# Refining a helical minibinder against ribosomal RNA small subunit methyltransferase E

The target is ribosomal RNA small subunit methyltransferase E from an unclassified Chloroflexota bacterium.

Target sequence: MNRFFIEPAQVAGPEVRLDGEIAHQLSRVLRLEAGDHILLLDGLGFEYEAELKAVLRQGKSDTATGEIIEKRPAAGEPHLQVTLYQALLKGEKFDVVLQKGTEVGVSRFVPILTERCVGQAARPDRWKKIVREAAEQSRRGKLPELVEKPLKLTEALDRIKSEGHLAFMAWEEETALSFHELPEGLSGLGILIGPEGGFSRKEAELAQAAGVQTLSLGKRILRAETAGPIATALALYQSGDM

Starting minibinder sequence: HLTPKQLRKRNTIRLHELTLYYFGRALARVGAKIAAEPTQEDIERYEKVMAKYKVVVKLLIETINAP

Backbone model:
């Protein structure tokens, strides 16, 4: 059964109205027709099984309507809420972080700007689309949050303090700490991942002064786009969410 | 009812308390290894984690005492 994230307003009583990219996908890519069933997610923790009633192919303005057969709580979400603070990356590597982080179970993405970033402009509309598509493909029950405006490292550290969640900065010079000792029943965790050049020693010291500890992700060096998804998987495995 | 400033203070305290609890678990694990069979590597790791623990205790005290 095909899965789509919708805006809650698209549900009107027993009916749903679909347009834009969703209508294009179901009509042109998947070639669904009246009588076919789809699964719709409101991003608020509910899913709706719907039967398509009409699919109208009108050039650029495809639409579809459906009848809701069943509403139920969405499944497949981790208990541990991981916030991934990811430094901007070159090329399409940030897209990989969004795709694979979503698939693994990241709850919130926070783009950050660090000393060793090589600048790219923020692409929030592109990033939202990537996260939505990955969430649908990986059968997430909720859409991960994406902070659209990148934060400076100091702003991210201030946010961690104001939210009060345990957090770690991935830094390969750290050898003493690991995820093995994460507390049981932890509800939130922050993970900071640097750009291709890593974090500087000054940045690691700023994190430590804010109460954010450094952590090595192992004996080998992970690429910048690999580190975040892997760290998330390790944390979720330790919390029993894998 | 907490003000925004009081809420931030409470949450910063929570961050430090969670970090100290994490360090306590790490110290207990490495300490058990040392008690069974001491190695220089485990002793150095224990000392590193203890040093980090002391820094976070200082941060916690400073946060509690802040206006």
């Amino acid at each position: 059964m095909n899965r789509f994230f919708i805006e809650p307003a698209q549900v009107a009583g027993p009916e749903v109205r679909l347009d834009g990219e969703i209508a294009h996908q179901l009509s042109r890519v998947l070639r669904l027709e009246a009588g076919d069933h789809i699964l719709l997610l409101d991003g608020l923790g509910f899913e709706y099984e719907a039967e398509l009633k009409a699919v109208l192919r009108q050039g650029k303005s495809d639409t579809a309507t459906g009848e809701i057969i069943e509403k139920r709580p969405a499944a497949g979400e981790p208990h541990l809420q991981v916030t991934l603070y990811q430094a901007l990356l070159k090329g399409e590597k940030f897209d990989v972080v969004l795709q694979k982080g979503t698939e693994v179970g990241v709850s919130r993405f926070v783009p950050i700007l660090t000393e060793r970033c090589v600048g790219q402009a923020a692409r929030p509309d592109r990033w939202k689309k990537i996260v939505r598509e990955a969430a649908e493909q990986s059968r997430r029950g909720k859409l991960p949050e994406l902070v659209e405006k990148p934060l400076k490292l100091t702003e991210a550290l201030d946010r961690i303090k104001s939210e009060g969640h345990l957090a770690f900065m991935a830094w390969e010079e750290e050898t003493a700490l690991s995820f093995h000792e994460l507390p049981e029943g932890l509800s939130g965790l922050g993970i900071l991942i640097g750009p291709e050049g890593g974090f500087s020693r000054k940045e690691a010291e700023l994190a430590q002064a804010a109460g954010v500890q450094t952590l090595s992700l192992g004996k080998r060096i992970l690429r910048a786009e690999t580190a975040g998804p892997i760290a998330t998987a390790l944390a979720l495995y330790q919390s029993g969410d894998m | 009812h907490l003000t925004p400033k009081q809420l931030r203070k409470r949450n910063t305290i929570r961050l430090h308390e969670l970090t100290l609890y994490y360090f306590g678990r790490a110290l207990a694990r490495v300490g058990a290894k040392i008690a069974a069979e001491p190695t220089q590597e485990d002793i150095e790791r224990y000392e590193k984690v203890m040093a980090k623990y002391k820094v976070v205790v200082k941060l916690l005290i400073e946060t509690i005492n802040a206006p």

The site on the target spans a helix end and the following loop and strand (I160 to F168), a loop from E174 to L186, and the segment Q208 to L215. The binder lays its first helix across all three, while its second helix meets the target around E174 to E181. The binder has 67 residues, so every higher residue number below belongs to the target.

All structures and binding effects described here are computed predictions, not measurements. Each step mutates the best design so far, called the parent, and is compared with it.

Step 1. T12F with V56T is computed to be unfavorable. In the binder's first helix, T12 hydrogen-bonds to the backbone of target K161. Phenylalanine rests against K161 and A210 but loses that bonding, and binder R8 loses its salt bridge to D158. Position 56 only grazes Q213 in either form, so the lost polar contacts are the likelier cause. The parent stays.

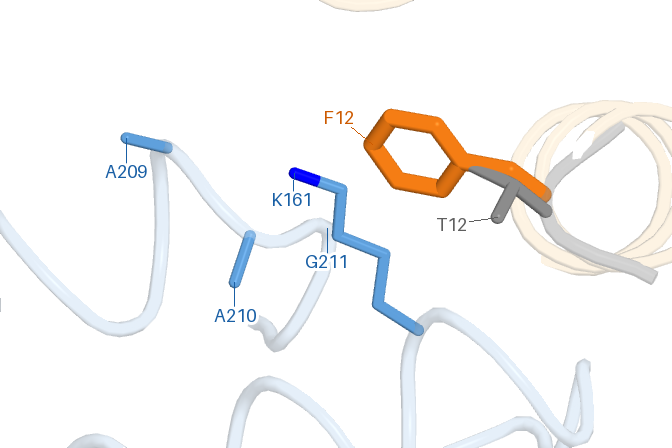
T12F beside target K161, A210 and G211, with the old side chain in gray, the new one in orange and the target's residues in blue. These views use one predicted model apiece and draw its polar contacts as dashes; the description keeps to bonds found in a majority of the models.

Step 2. L18Q and F23L together are computed to be favorable. Q18 keeps the contact with target L166, and its amide adds a hydrogen bond to the G164 backbone. The smaller L23 still touches L177 and Q213, while binder Y22 now reaches L182 and V49 reaches L177. Either the new bond or closer nonpolar packing could explain the gain. Both mutations enter the parent.

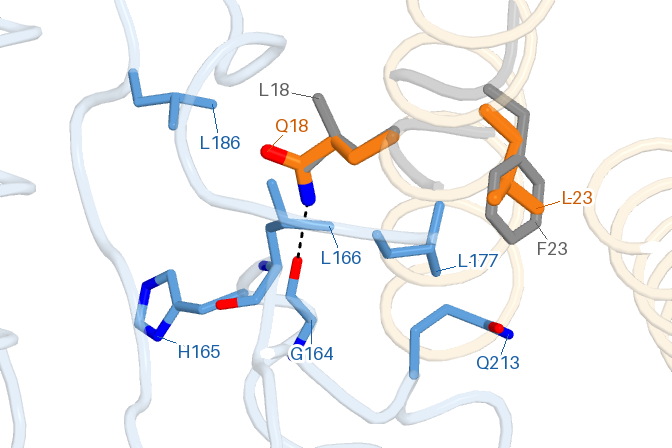
L18Q and F23L with target G164, L166, L177 and Q213.

Step 3. The pair R8T and N11E is computed to be strongly unfavorable. In the parent, R8 forms a salt bridge with target D158, and N11 bonds to the S162 backbone beside E163. The variant cannot be placed reliably on the target and is dropped. Removing a positive charge and adding a negative one near two acidic residues plausibly creates repulsion.

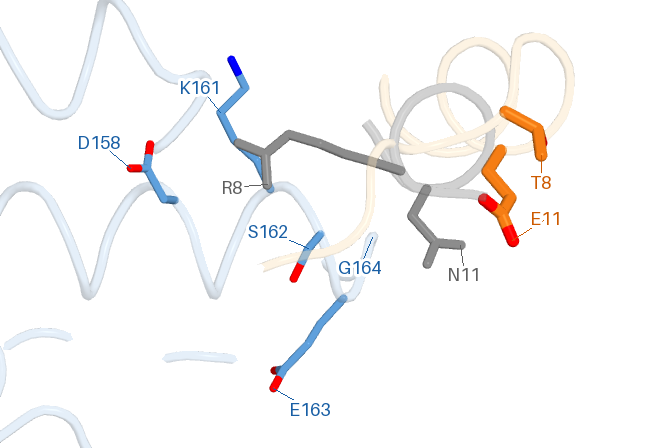
R8T and N11E with target D158, S162 and E163.

Step 4. Combining Y22R, K48M and K52H is computed to be strongly unfavorable. Binder Y22 lies among target F168, L177, L182 and P183 and bonds to the S178 backbone. On the second helix, K48 bonds to T175 and K52 pairs with E174. No dependable binding arrangement is predicted for the variant. Arginine probably suits the largely nonpolar patch poorly, though losing the lysines may also matter.

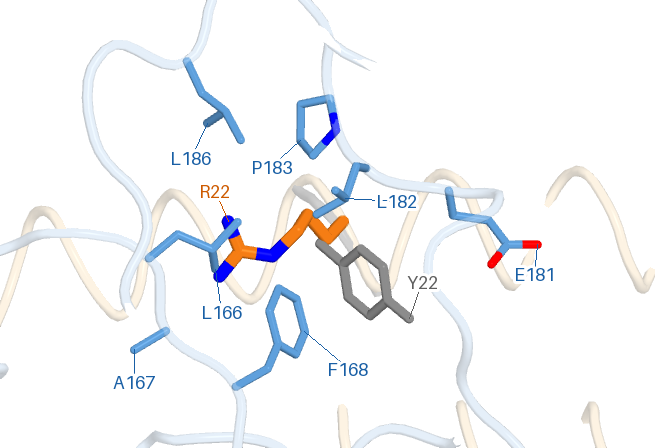
Y22R overlaid on the parent's pose, with target L166, F168, L182 and P183.

Step 5. For L15I, Y21H and L59F, the computed effect is strongly unfavorable. Binder L15 touches target I160, K161, G164 and L166. Isoleucine, which branches nearer the backbone, gains G211 but gives up K161 and L166, and nearby N11 loses its packing against S162 and E163. H21 still meets P183, and F59 gains A209. A poorer fit around position 15 is a reasonable reading, but that mutation is not tested alone.

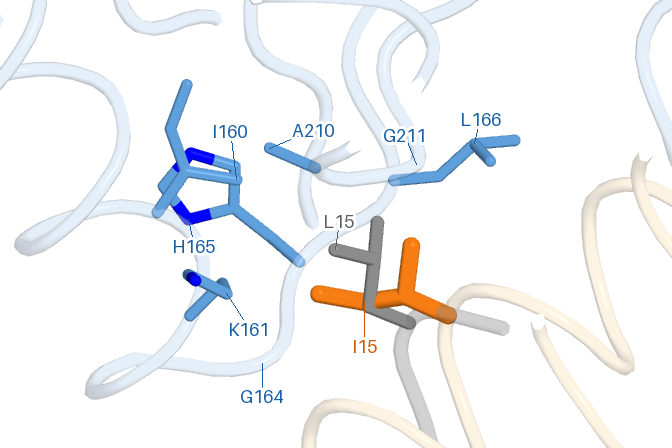
L15I with target I160, K161, G164, L166 and G211.

Step 6. Q18L with A26V is computed to be favorable. Restoring leucine removes the hydrogen bond to target G164 while keeping the L166 contact. Valine retains alanine's contact with E181 and extends to L177, a suitable nonpolar partner. This added packing may drive the gain, and the bond acquired in step 2 appears dispensable. The variant becomes the parent.

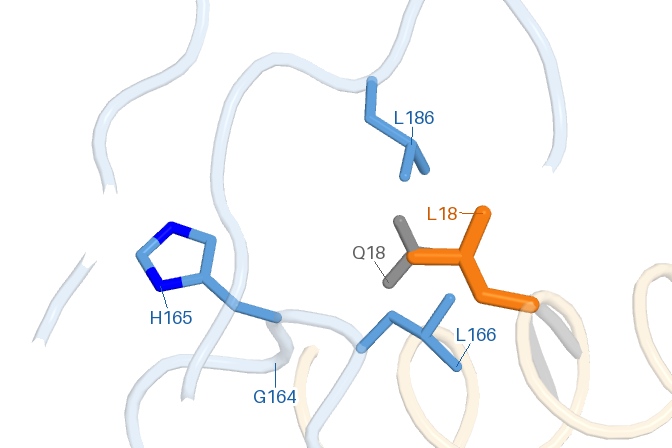
Q18L with target G164, H165, L166 and L186.

Step 7. Y22K, R45D and V56T are computed to be highly unfavorable as a set. The model finds no convincing placement for this binder. Lysine lacks the ring that Y22 sets against target F168 and P183. The parent's R45 bonds to the A176 backbone and forms a salt bridge with E181, which aspartate would be expected to repel. Either change could outweigh the one at peripheral V56.

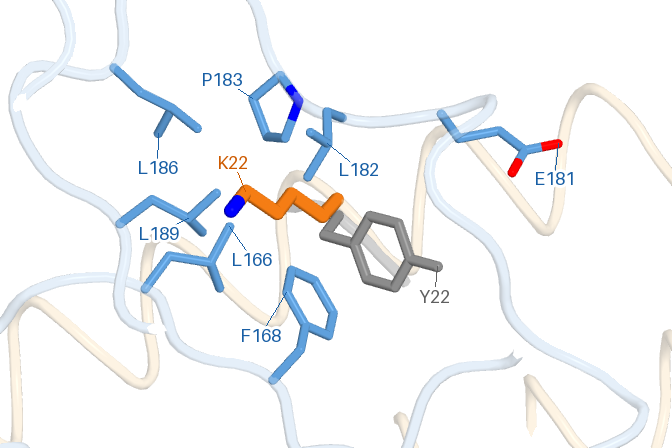
Y22K overlaid on the parent's pose, with target F168, E181, L182 and P183.

Step 8. The combination L15F, R29K and K48V is computed to be favorable. F15 keeps target I160, K161 and G164 and also reaches G211 and V212, so its larger ring bridges two segments of the site. K29 preserves the salt bridge to E181, whereas V48 gives up the hydrogen bond to T175 and only brushes A176. The broader packing of F15 is the most evident explanation, although it is not isolated. All three mutations are carried forward.

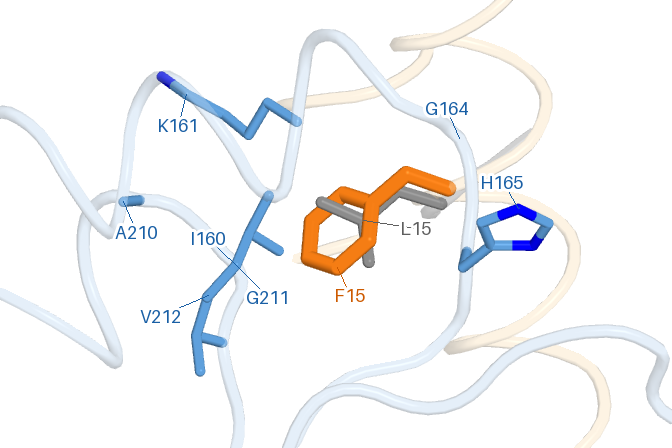
L15F with target I160, K161, G164, G211 and V212.

Step 9. Introducing F15Y, L18F and Y22R is computed to be strongly unfavorable. In the parent, F15 lies against target I160 and V212, L18 against H165 and L166, and Y22 against the patch around F168. The variant's position is too uncertain to assign new contacts. It shares Y22R with step 4, which casts suspicion on the arginine without clearing the bulkier residues at 15 and 18.

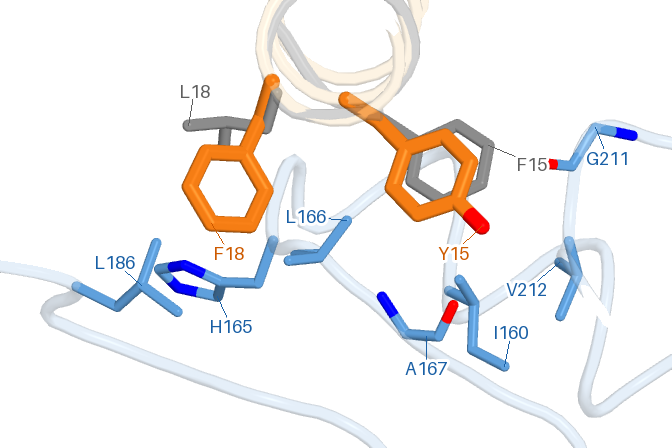
F15Y and L18F overlaid on the parent's pose, with target I160, H165, L166 and V212.

Step 10. R14L, F15Y and Y22F together are computed to be unfavorable. L14 settles against target G164, and Y15 bonds to the backbones of A167 and G211 while losing V212. F22 stays in the nonpolar patch but, lacking a hydroxyl, makes no bond to S178. Binder R25 also loses its bond to the E181 backbone. These losses, or the cost of burying a hydroxyl at 15, may outweigh the new contacts. The parent is retained.

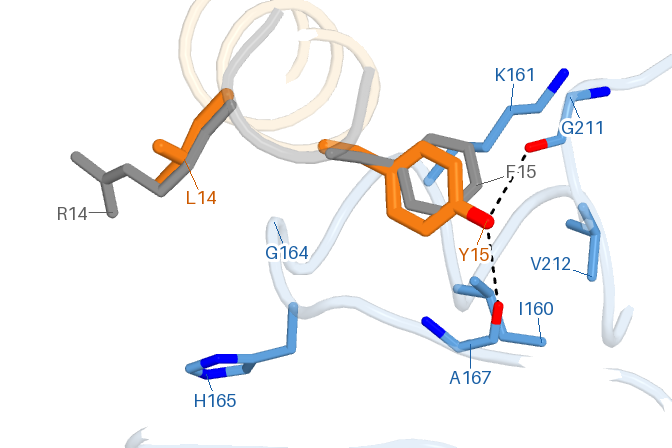
F15Y and R14L with target I160, G164, A167 and G211.

Step 11. With F15R and R25Q, the computed result is strongly unfavorable. R15 bonds to the backbones of target A210 and G211 but loses the ring's packing against K161 and V212, and binder T12 loses some of its contact with K161. The shorter Q25 gives up both the E181 backbone bond and the P183 contact. New hydrogen bonds apparently do not compensate for loosening two parts of the helix.

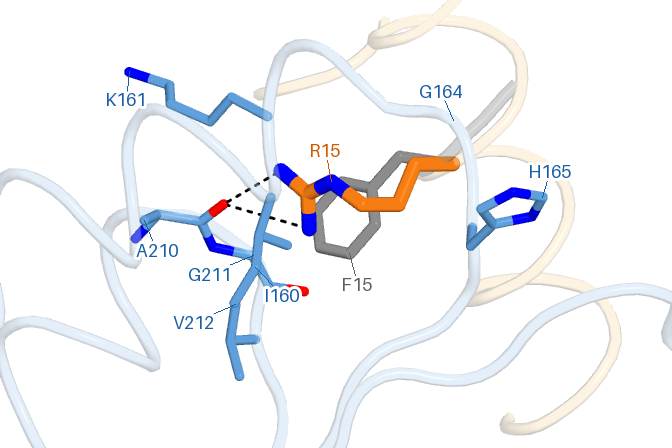
F15R with target I160, K161, A210, G211 and V212.

Step 12. Y22A with R45H is computed to be highly unfavorable, and no reliable complex emerges. Alanine removes both the ring that covers target F168, L177 and P183 and the hydroxyl available to S178. Histidine is shorter than arginine and mostly neutral, so it is unlikely to keep the salt bridge to E181. Both helices probably lose their hold on the same target loop.

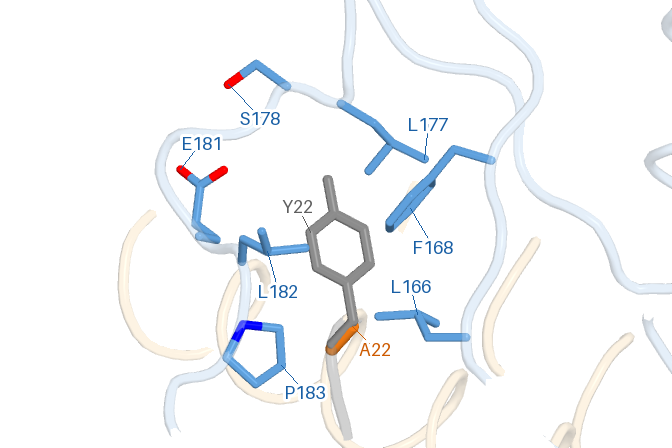
Y22A overlaid on the parent's pose, with target F168, L177, S178 and P183.

Step 13. The set R14K, Y22N and R45L is computed to be strongly unfavorable. Where this binder would sit remains unresolved. Asparagine can form hydrogen bonds, but is probably too short and polar to fill the space between target F168 and P183. Leucine at 45 cannot pair with E181. The parent's R14 scarcely reaches G164, so its conservative replacement likely matters least.

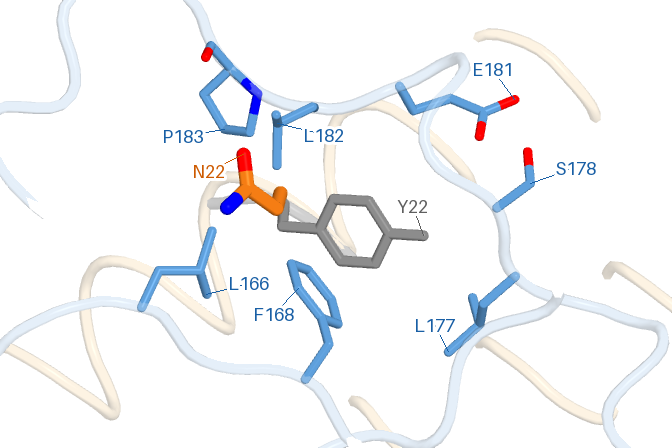
Y22N overlaid on the parent's pose, with target F168, S178, E181 and P183.

Step 14. L18E, Y22F and L23Y are jointly computed to be strongly unfavorable. E18 gains a hydrogen bond to the backbone of target L166, and Y23 gains one to Q213. However, F22 loses L166, L182 and the S178 bond, and binder R25 loses its E181 backbone bond, as in step 10. Placing a carboxylate against nonpolar L166 may add to the penalty.

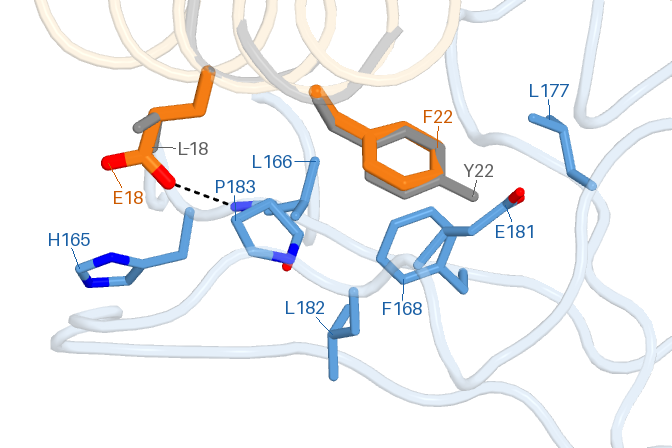
Y22F and L18E with target H165, L166, F168, L177 and P183.

Step 15. R45I with K52H is computed to be strongly unfavorable. The parent's R45 and K52 form salt bridges with target E181 and E174, respectively, and touch A176 and L177. Neither replacement keeps a persistent contact, and the binder shifts on the site. Because Y22 is unchanged, this suggests that the second helix's long, basic side chains matter in their own right, though their separate shares are unknown.

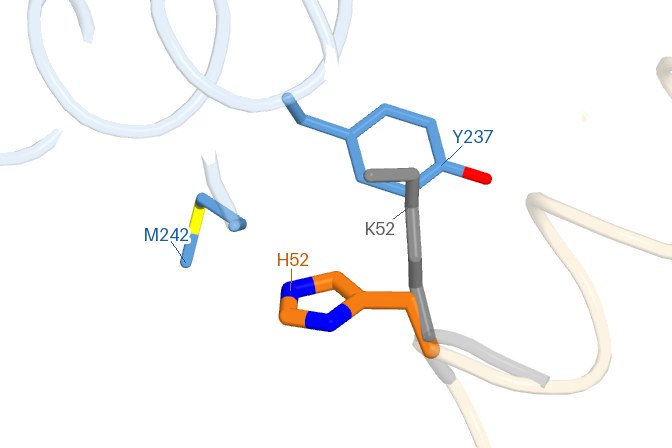
K52H with target Y237 and M242, the parent overlaid on the variant's pose.

The best design overall is the parent produced in step 8. It carries L15F, F23L, A26V, R29K and K48V, with position 18 back at leucine. Together these mutations are computed to be strongly favorable relative to the start, and the interface is predicted with confidence.

Final sequence: HLTPKQLRKRNTIRFHELTLYYLGRVLAKVGAKIAAEPTQEDIERYEVVMAKYKVVVKLLIETINAP

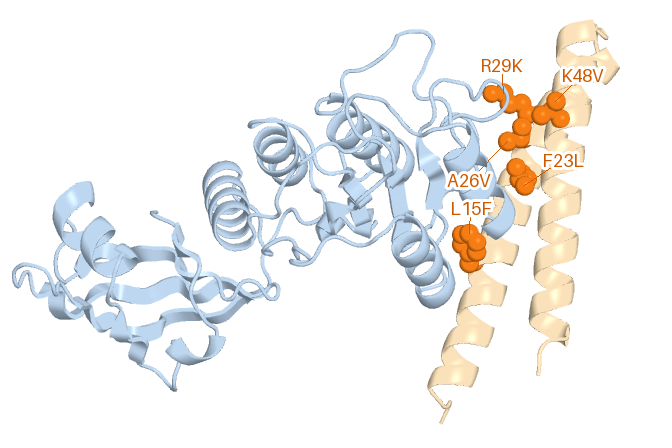
The final complex, with the target in pale blue, the binder in pale orange and the side chains that differ from the start as orange spheres.

Against this target, the predictions favor two aromatic anchors on the binder's first helix. Tyrosine at 22 covers the patch formed by target L166, F168, L177, L182 and P183 while bonding to the S178 backbone. Phenylalanine at 15 spans the gap between I160 and V212. Around them, moderate nonpolar side chains suit the surface: L18 against L166, and L23 and V26 against L177. Glutamine is also tolerated at 18.

The predictions also favor a polar rim. Binder N11, T12 and R25 bond to the target backbone, while basic residues at 29, 45 and 52 pair with E181 and E174. The hydrogen bond from position 48 appears expendable.

Because the mutations come in groups, the cautions are inferences. The computed results argue against small or charged residues at 22, or even losing its hydroxyl; against isoleucine, arginine or tyrosine at 15; against acidic residues at 11 and 18; and against removing the positive charges at 45 and 52. Extra hydrogen bonds are not predicted to help when they come at the expense of these contacts.